Q: What are the two sequences?

A: The target is an FAD-binding PCMH-type domain-containing protein from Pseudomonadota, possibly just one domain of it: MGDLQVRNRGTIGGSVANNDPAADYPAASLALGATINTDQRSISADDFFTGLFETALGEGEIVTSVSFPTPDKAAYVKFPNPATRYALVGVFVASGSDGVRVAVTGAGQNGVFRAEALESTLNGNFSANALDGVSVSPDGLATDIHAAADYRAHLIGVMAKRAVDACS

The starting binder is a nanobody: QVQLQESGGGLVQAGGSLRLSCAASGSILRIDLMGWYRQAPGKQRELVAHSFFGGYTNYADSVKGRFTISRDNAKNTVYLQMNSLKPEDTAVYYCNAFIELPGGIFVLYWGQGTQVTVSS

Co-folded model of the target and the binder:
Amino acid sequence: MGDLQVRNRGTIGGSVANNDPAADYPAASLALGATINTDQRSISADDFFTGLFETALGEGEIVTSVSFPTPDKAAYVKFPNPATRYALVGVFVASGSDGVRVAVTGAGQNGVFRAEALESTLNGNFSANALDGVSVSPDGLATDIHAAADYRAHLIGVMAKRAVDACS
Amino acid sequence: QVQLQESGGGLVQAGGSLRLSCAASGSILRIDLMGWYRQAPGKQRELVAHSFFGGYTNYADSVKGRFTISRDNAKNTVYLQMNSLKPEDTAVYYCNAFIELPGGIFVLYWGQGTQVTVSS
Repeated sequence: MGDLQVRNRGTIGGSVANNDPAADYPAASLALGATINTDQRSISADDFFTGLFETALGEGEIVTSVSFPTPDKAAYVKFPNPATRYALVGVFVASGSDGVRVAVTGAGQNGVFRAEALESTLNGNFSANALDGVSVSPDGLATDIHAAADYRAHLIGVMAKRAVDACS
Repeated sequence: QVQLQESGGGLVQAGGSLRLSCAASGSILRIDLMGWYRQAPGKQRELVAHSFFGGYTNYADSVKGRFTISRDNAKNTVYLQMNSLKPEDTAVYYCNAFIELPGGIFVLYWGQGTQVTVSS
């Protein structure tokens, strides 16, 4: 394992490089449609997070910067684990010229992911009321002693509504 | 509800200086990420500078060495010190900030903008 200090340009770079499933920065990168720049190439956020604690980085490759598009509206809402302050479920909503992106952290079996059903609904009508009838699938969500996948699916819906309200 | 308000714009001769302020008001726990952007007539809005939590800053190449972003956390205010101004710096300047609110909520806010005009 290489020296992590060499790989980091700050807290954002370190969090993104490790794809920590409870960290806020992978969700921000994915929801904002960031470009991750390395010493070798540029990688879209959509292609960068490849699994739990896994990224597209090769051996010895380091993140040098992250370029964030600027959305018109954005909000992040998290349901914390009181013992750790990390999110049990975090939902990052961003709306801009390229449409709506919704990223979920803390809940996915494979780390951060885009909530496509929520994106589709919000692209049609960017409001919390638009989400009232939308059921979030528990497929691909984690189950452990703290929360079942169906509870996490419920929280994703609740947090998404709150995020949309906060930035509307 | 949080609001961002820019101030400090105006007319200045080339080579002069201005200091822009962006004050956040409302129920705020912390200002995490903030940036300055500018938009000249007929052009897209572009990044000027932003400051990350922890002190990392980034500047557009066109302003490096001339502009400095800083903050006063006691006043919930961010500043852009603009030195050696050029006519090309003429634009409406906007601040934005990613702000932590009570209840585990983080929201992006945009200011209304302040005009900077640099005469030759």

Q: Where does it sit?

A: Mainly along the target's strand from A74 to K78, near T70, P71, F92 and the helix bearing R162, A166 and C167. The target's N-terminal stretch lies alongside. Numbering is sequential along each chain, with no antibody scheme, and every mutation is in the binder. Nothing here is measured: structures and binding effects are all computed.

Q: The first candidate has F52G and Y56M in CDR2. F52 rests on target I12, while Y56 has no steady contact. Is predicted affinity intact?

A: Yes, it is about the same, and the starting design remains the parent sequence. G52 loses the contact, M56 grazes target Q5 and R7, and binder F98 picks up target A74. The contact with I12 seems dispensable, unless those gains offset it.

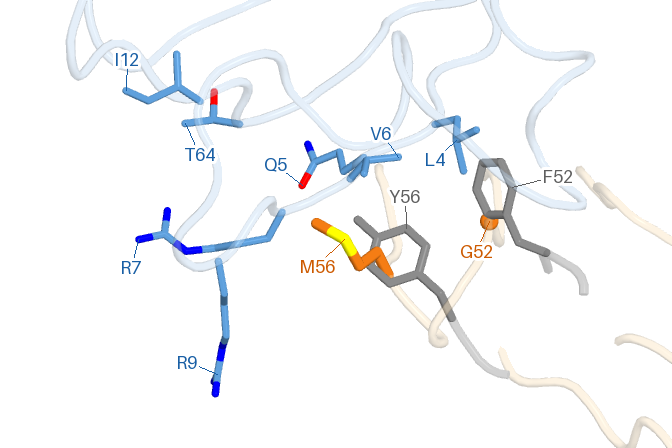
F52G and Y56M near target Q5, R7 and I12, with old side chains gray, new ones orange and target residues blue. Dashes in these pictures mark polar contacts in a single prediction; the text goes by what most predictions agree on, which may be fewer bonds.

Q: In CDR3, F98 packs against target F92, and F106 against target Y76 and K78, with a backbone hydrogen bond to Y76. Do F98D and F106D make the modelled binder less effective?

A: Yes, far less, so both are dropped. No reliable pose emerges. Trading two rings for carboxylates probably removes packing and puts charge where shedding water is costly.

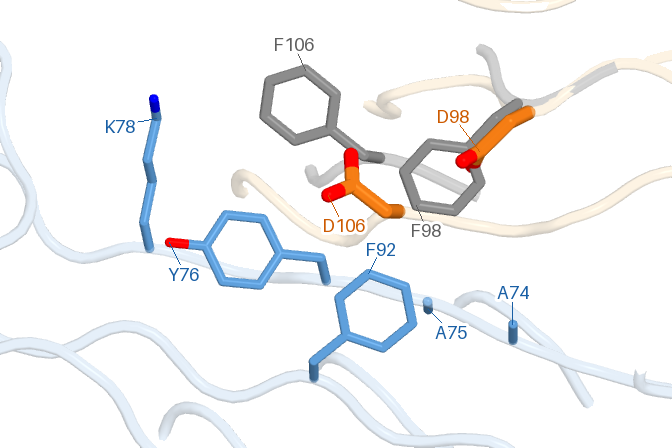
F98D and F106D, laid onto the parent's pose, with target Y76, K78 and F92.

Q: F52Y changes the ring on target I12, and I105H replaces the CDR3 side chain lying against target V77. Is the predicted effect enhancing, neutral or detrimental?

A: Strongly detrimental, with no dependable placement, and the parent sequence stands. A polar histidine may suit valine poorly, though the added hydroxyl at 52 could also contribute.

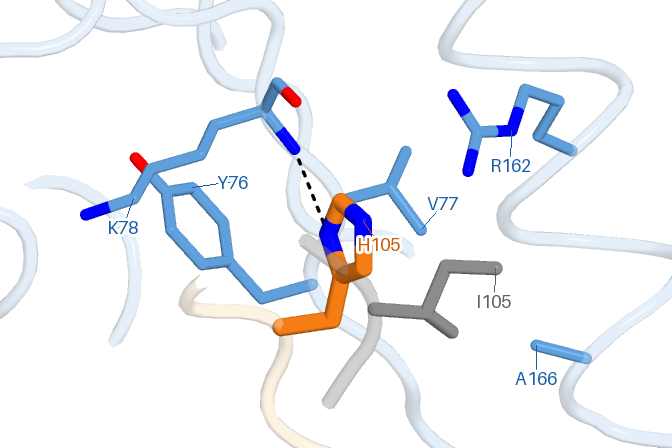
I105H beside target V77, R162 and A166.

Q: G104 makes a backbone hydrogen bond with target K78. L108 makes one with target A74 and packs against P71 and A74. Is binding predicted to be better with G104E and L108A?

A: No, much worse, and neither is kept. The binding geometry becomes uncertain. Alanine probably leaves the leucine's space unfilled, and any attraction between glutamate and K78 is not enough to rescue the pair.

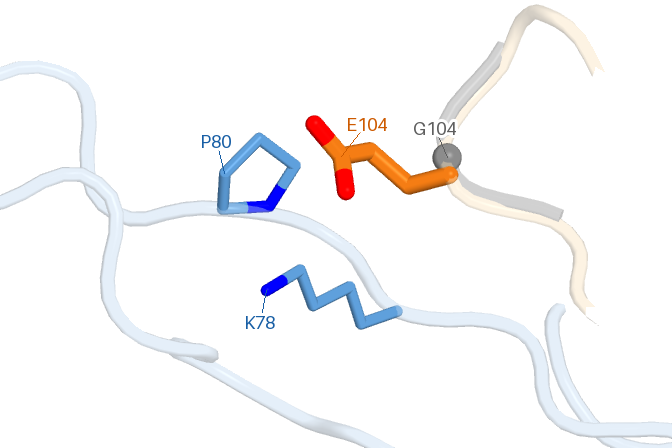
G104E next to target K78 and P80.

Q: F106N alone removes the ring lying on target Y76 and K78. Does it leave computed affinity intact?

A: No, affinity drops, and F106 stays. N106 keeps the backbone bond to Y76 but loses both packing contacts, and binder F52 leaves target I12. The ring apparently adds something that backbone pairing cannot supply, by covering the tyrosine and the lysine's hydrocarbon stem.

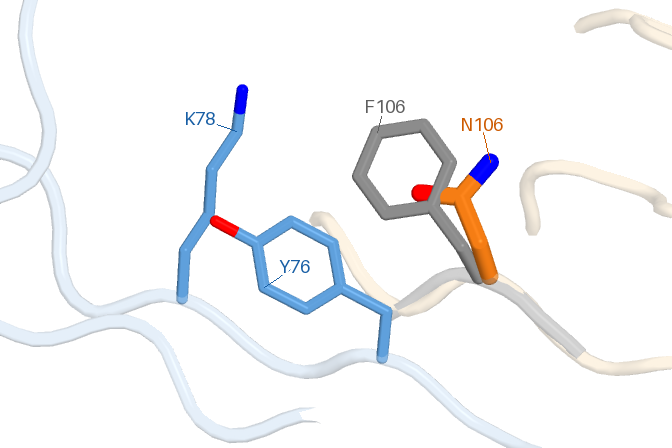
F106N with target Y76 and K78.

Q: N96Y enlarges a CDR3 residue that only brushes target T70, and L108I reshapes the one on target P71 and A74. Is this candidate expected to bind less effectively?

A: Yes, far less, and it is set aside without a credible pose. Tyrosine may crowd the interface, or isoleucine's branch near the backbone may fit badly; the two cannot be separated.

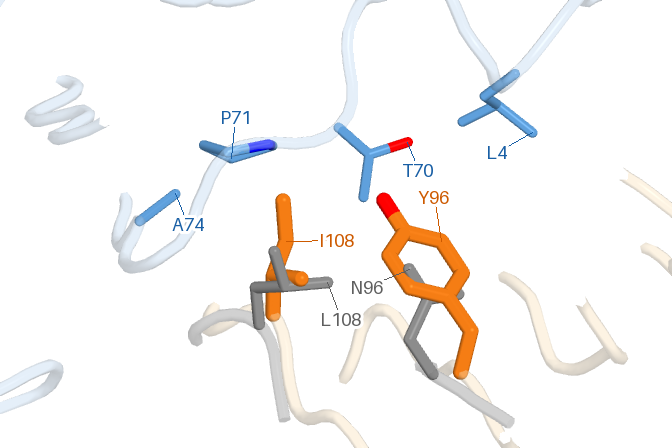
N96Y and L108I near target T70, P71 and A74.

Q: G104N adds a side chain where glycine offers only its backbone bond to target K78. How would you classify the predicted effect?

A: Enhancing, and this becomes the parent sequence. N104 keeps the bond and packs against target K78 and P80. The pose shifts, and binder F52 comes off target I12. The likely benefit is a small, neutral side chain covering surface that glycine leaves bare.

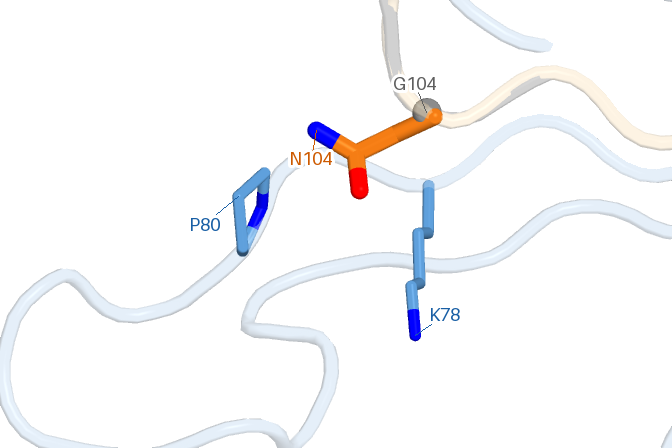
G104N with target K78 and P80.

Q: P102, in CDR3, has no lasting contact with the target. Does the modelled binder do better with P102E?

A: No, about the same, so proline stays. E102 finds no partner either, although the pose moves and binder F52 returns to target I12. This position probably faces solvent, which accommodates a charge easily.

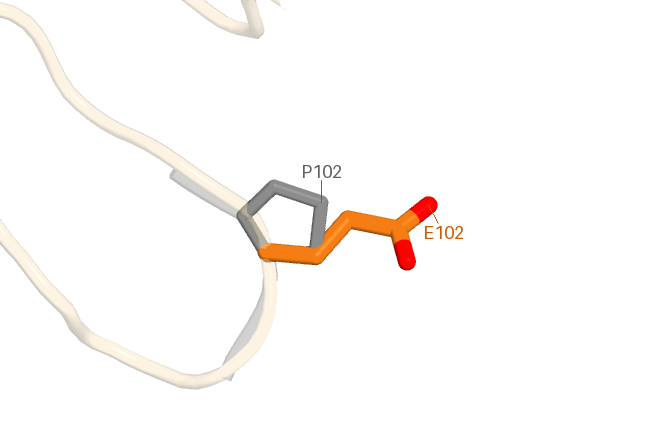
P102E, with no target residue close enough to draw.

Q: V107 sits against A166 and C167 on the target's helix. Does V107Y preserve predicted affinity?

A: No, it falls sharply, and valine is retained. The candidate has no convincing pose. Tyrosine is probably too large for the space by the helix and would push CDR3 off the neighboring strand.

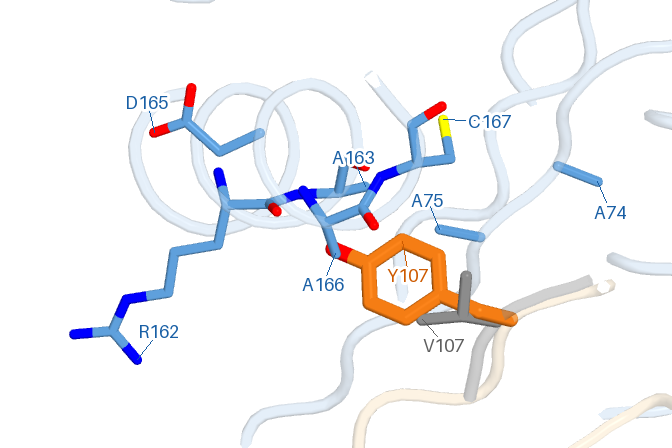
V107Y, laid onto the parent's pose, near target R162, A166 and C167.

Q: F98V shrinks the side chain on target F92, and L108K puts a charge by target P71 and A74. Do they make predicted binding less effective?

A: Yes, much less; the complex cannot be placed with confidence, and both are discarded. Valine may fall short of F92, while lysine's charge would be awkward against nonpolar neighbors.

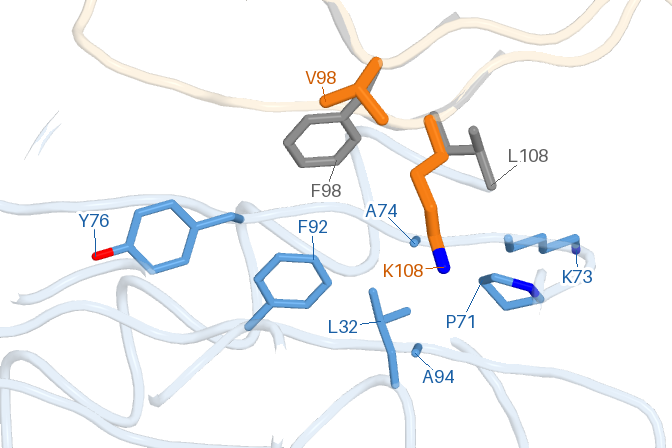
F98V and L108K, laid onto the parent's pose, with target P71, A74 and F92.

Q: L33S changes a CDR1 residue with no steady contact, and Y56V one that now grazes target V16. Enhancing, neutral or detrimental in the prediction?

A: Enhancing, and both join the parent sequence. Neither new residue touches the target consistently, but the pose shifts and binder F52 settles on target L4. Smaller side chains may let the binder reseat, though neither mutation can take the credit alone.

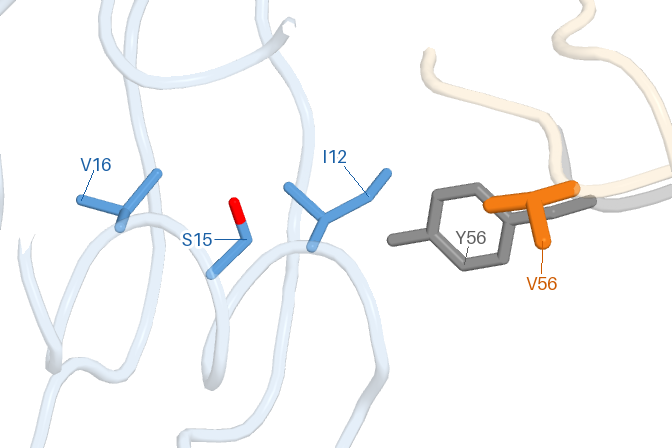
Y56V near target I12, S15 and V16.

Q: D32 in CDR1 and G54 in CDR2 both lack steady contacts. Is binding expected to be better with D32K and G54D?

A: Yes, better, and both are carried forward. They still make no steady contact, so the cause is unclear and presumably indirect. Elsewhere, binder framework residue L47 gains a backbone hydrogen bond with target G2 and packs on L4, while binder F52 moves from L4 to target V6.

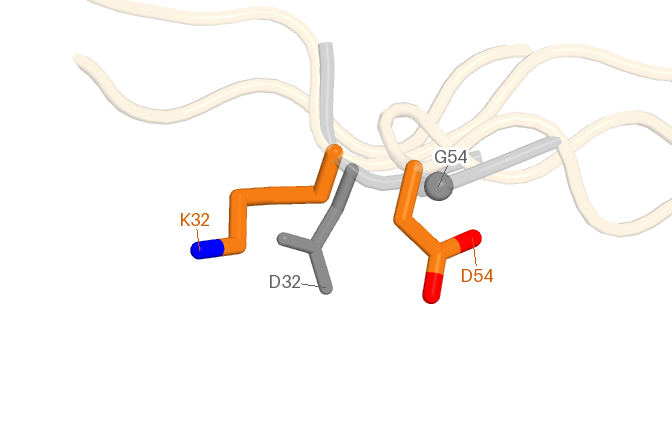
D32K and G54D, with no target residue near enough to show.

Q: N96K replaces the light touch on target T70, and L108Y puts a ring by target P71 and A74. Does computed affinity hold?

A: No, it drops, and the parent sequence is unchanged. Y108 keeps leucine's packing and backbone bond, K96 has no steady partner, and binder N58 gains a hydrogen bond to target Q5's backbone. However, binder R45 loses its salt bridge with target D72, and binder F98 leaves target F92. Added bulk or charge may disturb these neighbors.

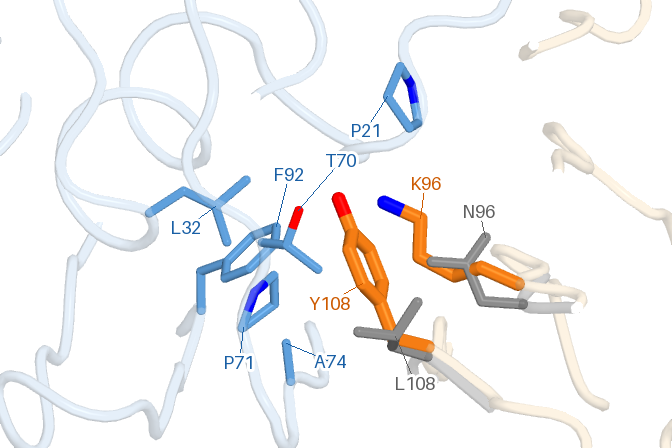
N96K and L108Y with target T70, P71, A74 and F92.

Q: N58, in CDR2, lies against target L4, and F106 covers target Y76 and K78. Do N58E and F106S render the binder less effective in the prediction?

A: Yes, less effective, so neither is adopted. S106 keeps only the backbone bond, and E58 presses against target D3, a like charge. The pose shifts: binder F52 regains L4, but L47 loses its bond to target G2, and V107 its contact with target C167. Repulsion and the missing ring plausibly both cost something.

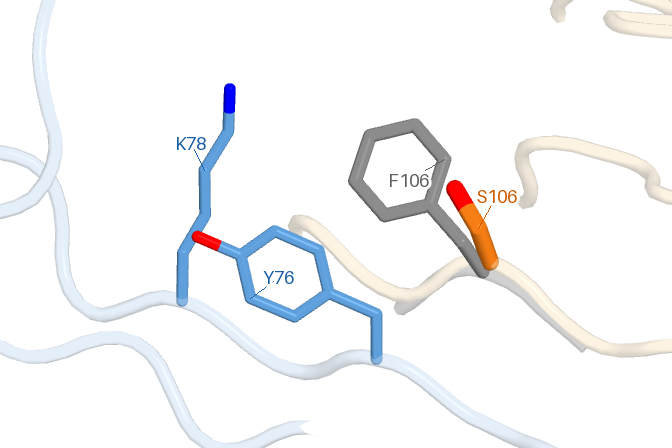
F106S beside target Y76 and K78.

Q: I105G removes the side chain on target V77, and F106N the ring on target Y76 and K78. How does the predicted effect classify?

A: Severely detrimental, with no trustworthy pose, and both are rejected. F106N alone keeps a pose in an earlier parent, so losing isoleucine's packing and loosening the backbone with glycine probably compounds the damage.

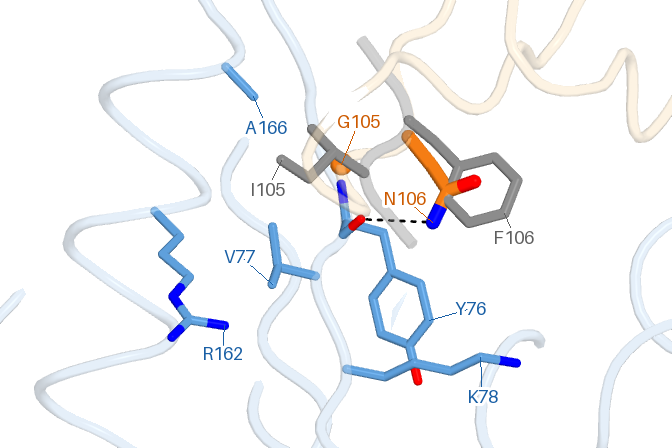
I105G and F106N with target Y76, V77 and K78.

Q: Which design comes out best overall?

A: The one carrying D32K, L33S, G54D, Y56V and G104N, which has a confidently modelled interface and is predicted to bind far better than the start: QVQLQESGGGLVQAGGSLRLSCAASGSILRIKSMGWYRQAPGKQRELVAHSFFDGVTNYADSVKGRFTISRDNAKNTVYLQMNSLKPEDTAVYYCNAFIELPGNIFVLYWGQGTQVTVSS

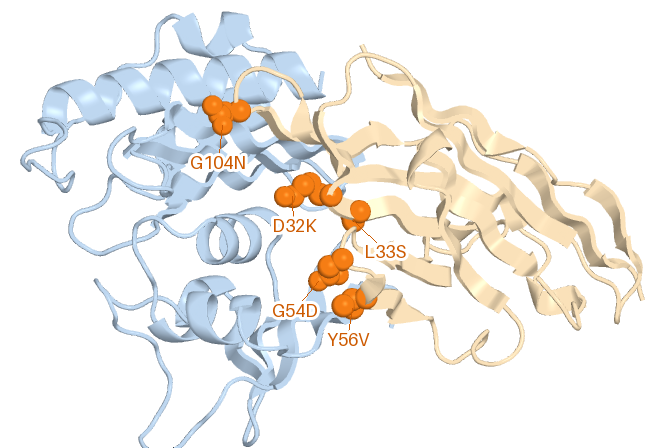
The final complex, with the target pale blue, the binder pale orange and side chains that differ from the start as orange spheres.

Q: What does this target want from a binder?

A: The predictions favor a CDR3 that pairs its backbone with the target's strand, binder 104, 106 and 108 meeting K78, Y76 and A74. They favor asparagine at 104 against K78 and P80, an aromatic ring at 106, and a compact valine at 107 against the helix. Hydrophobic I105 on target V77, L108 on P71 and A74, and F98 on F92 also look worth keeping, though they are only changed in pairs.

Around that core, binder Y37 and W110 hold target T70, R45 pairs with target D72, and L47, H50, F52, V56 and N58 meet the target's N-terminal stretch. Changes away from direct contact can help too, as with the pairs at 33 and 56 and at 32 and 54.

The predictions argue against small polar residues at 106 and bulk at 107 and, less certainly, against charge on the hydrophobic contacts, larger residues at 96 and an acid facing target D3.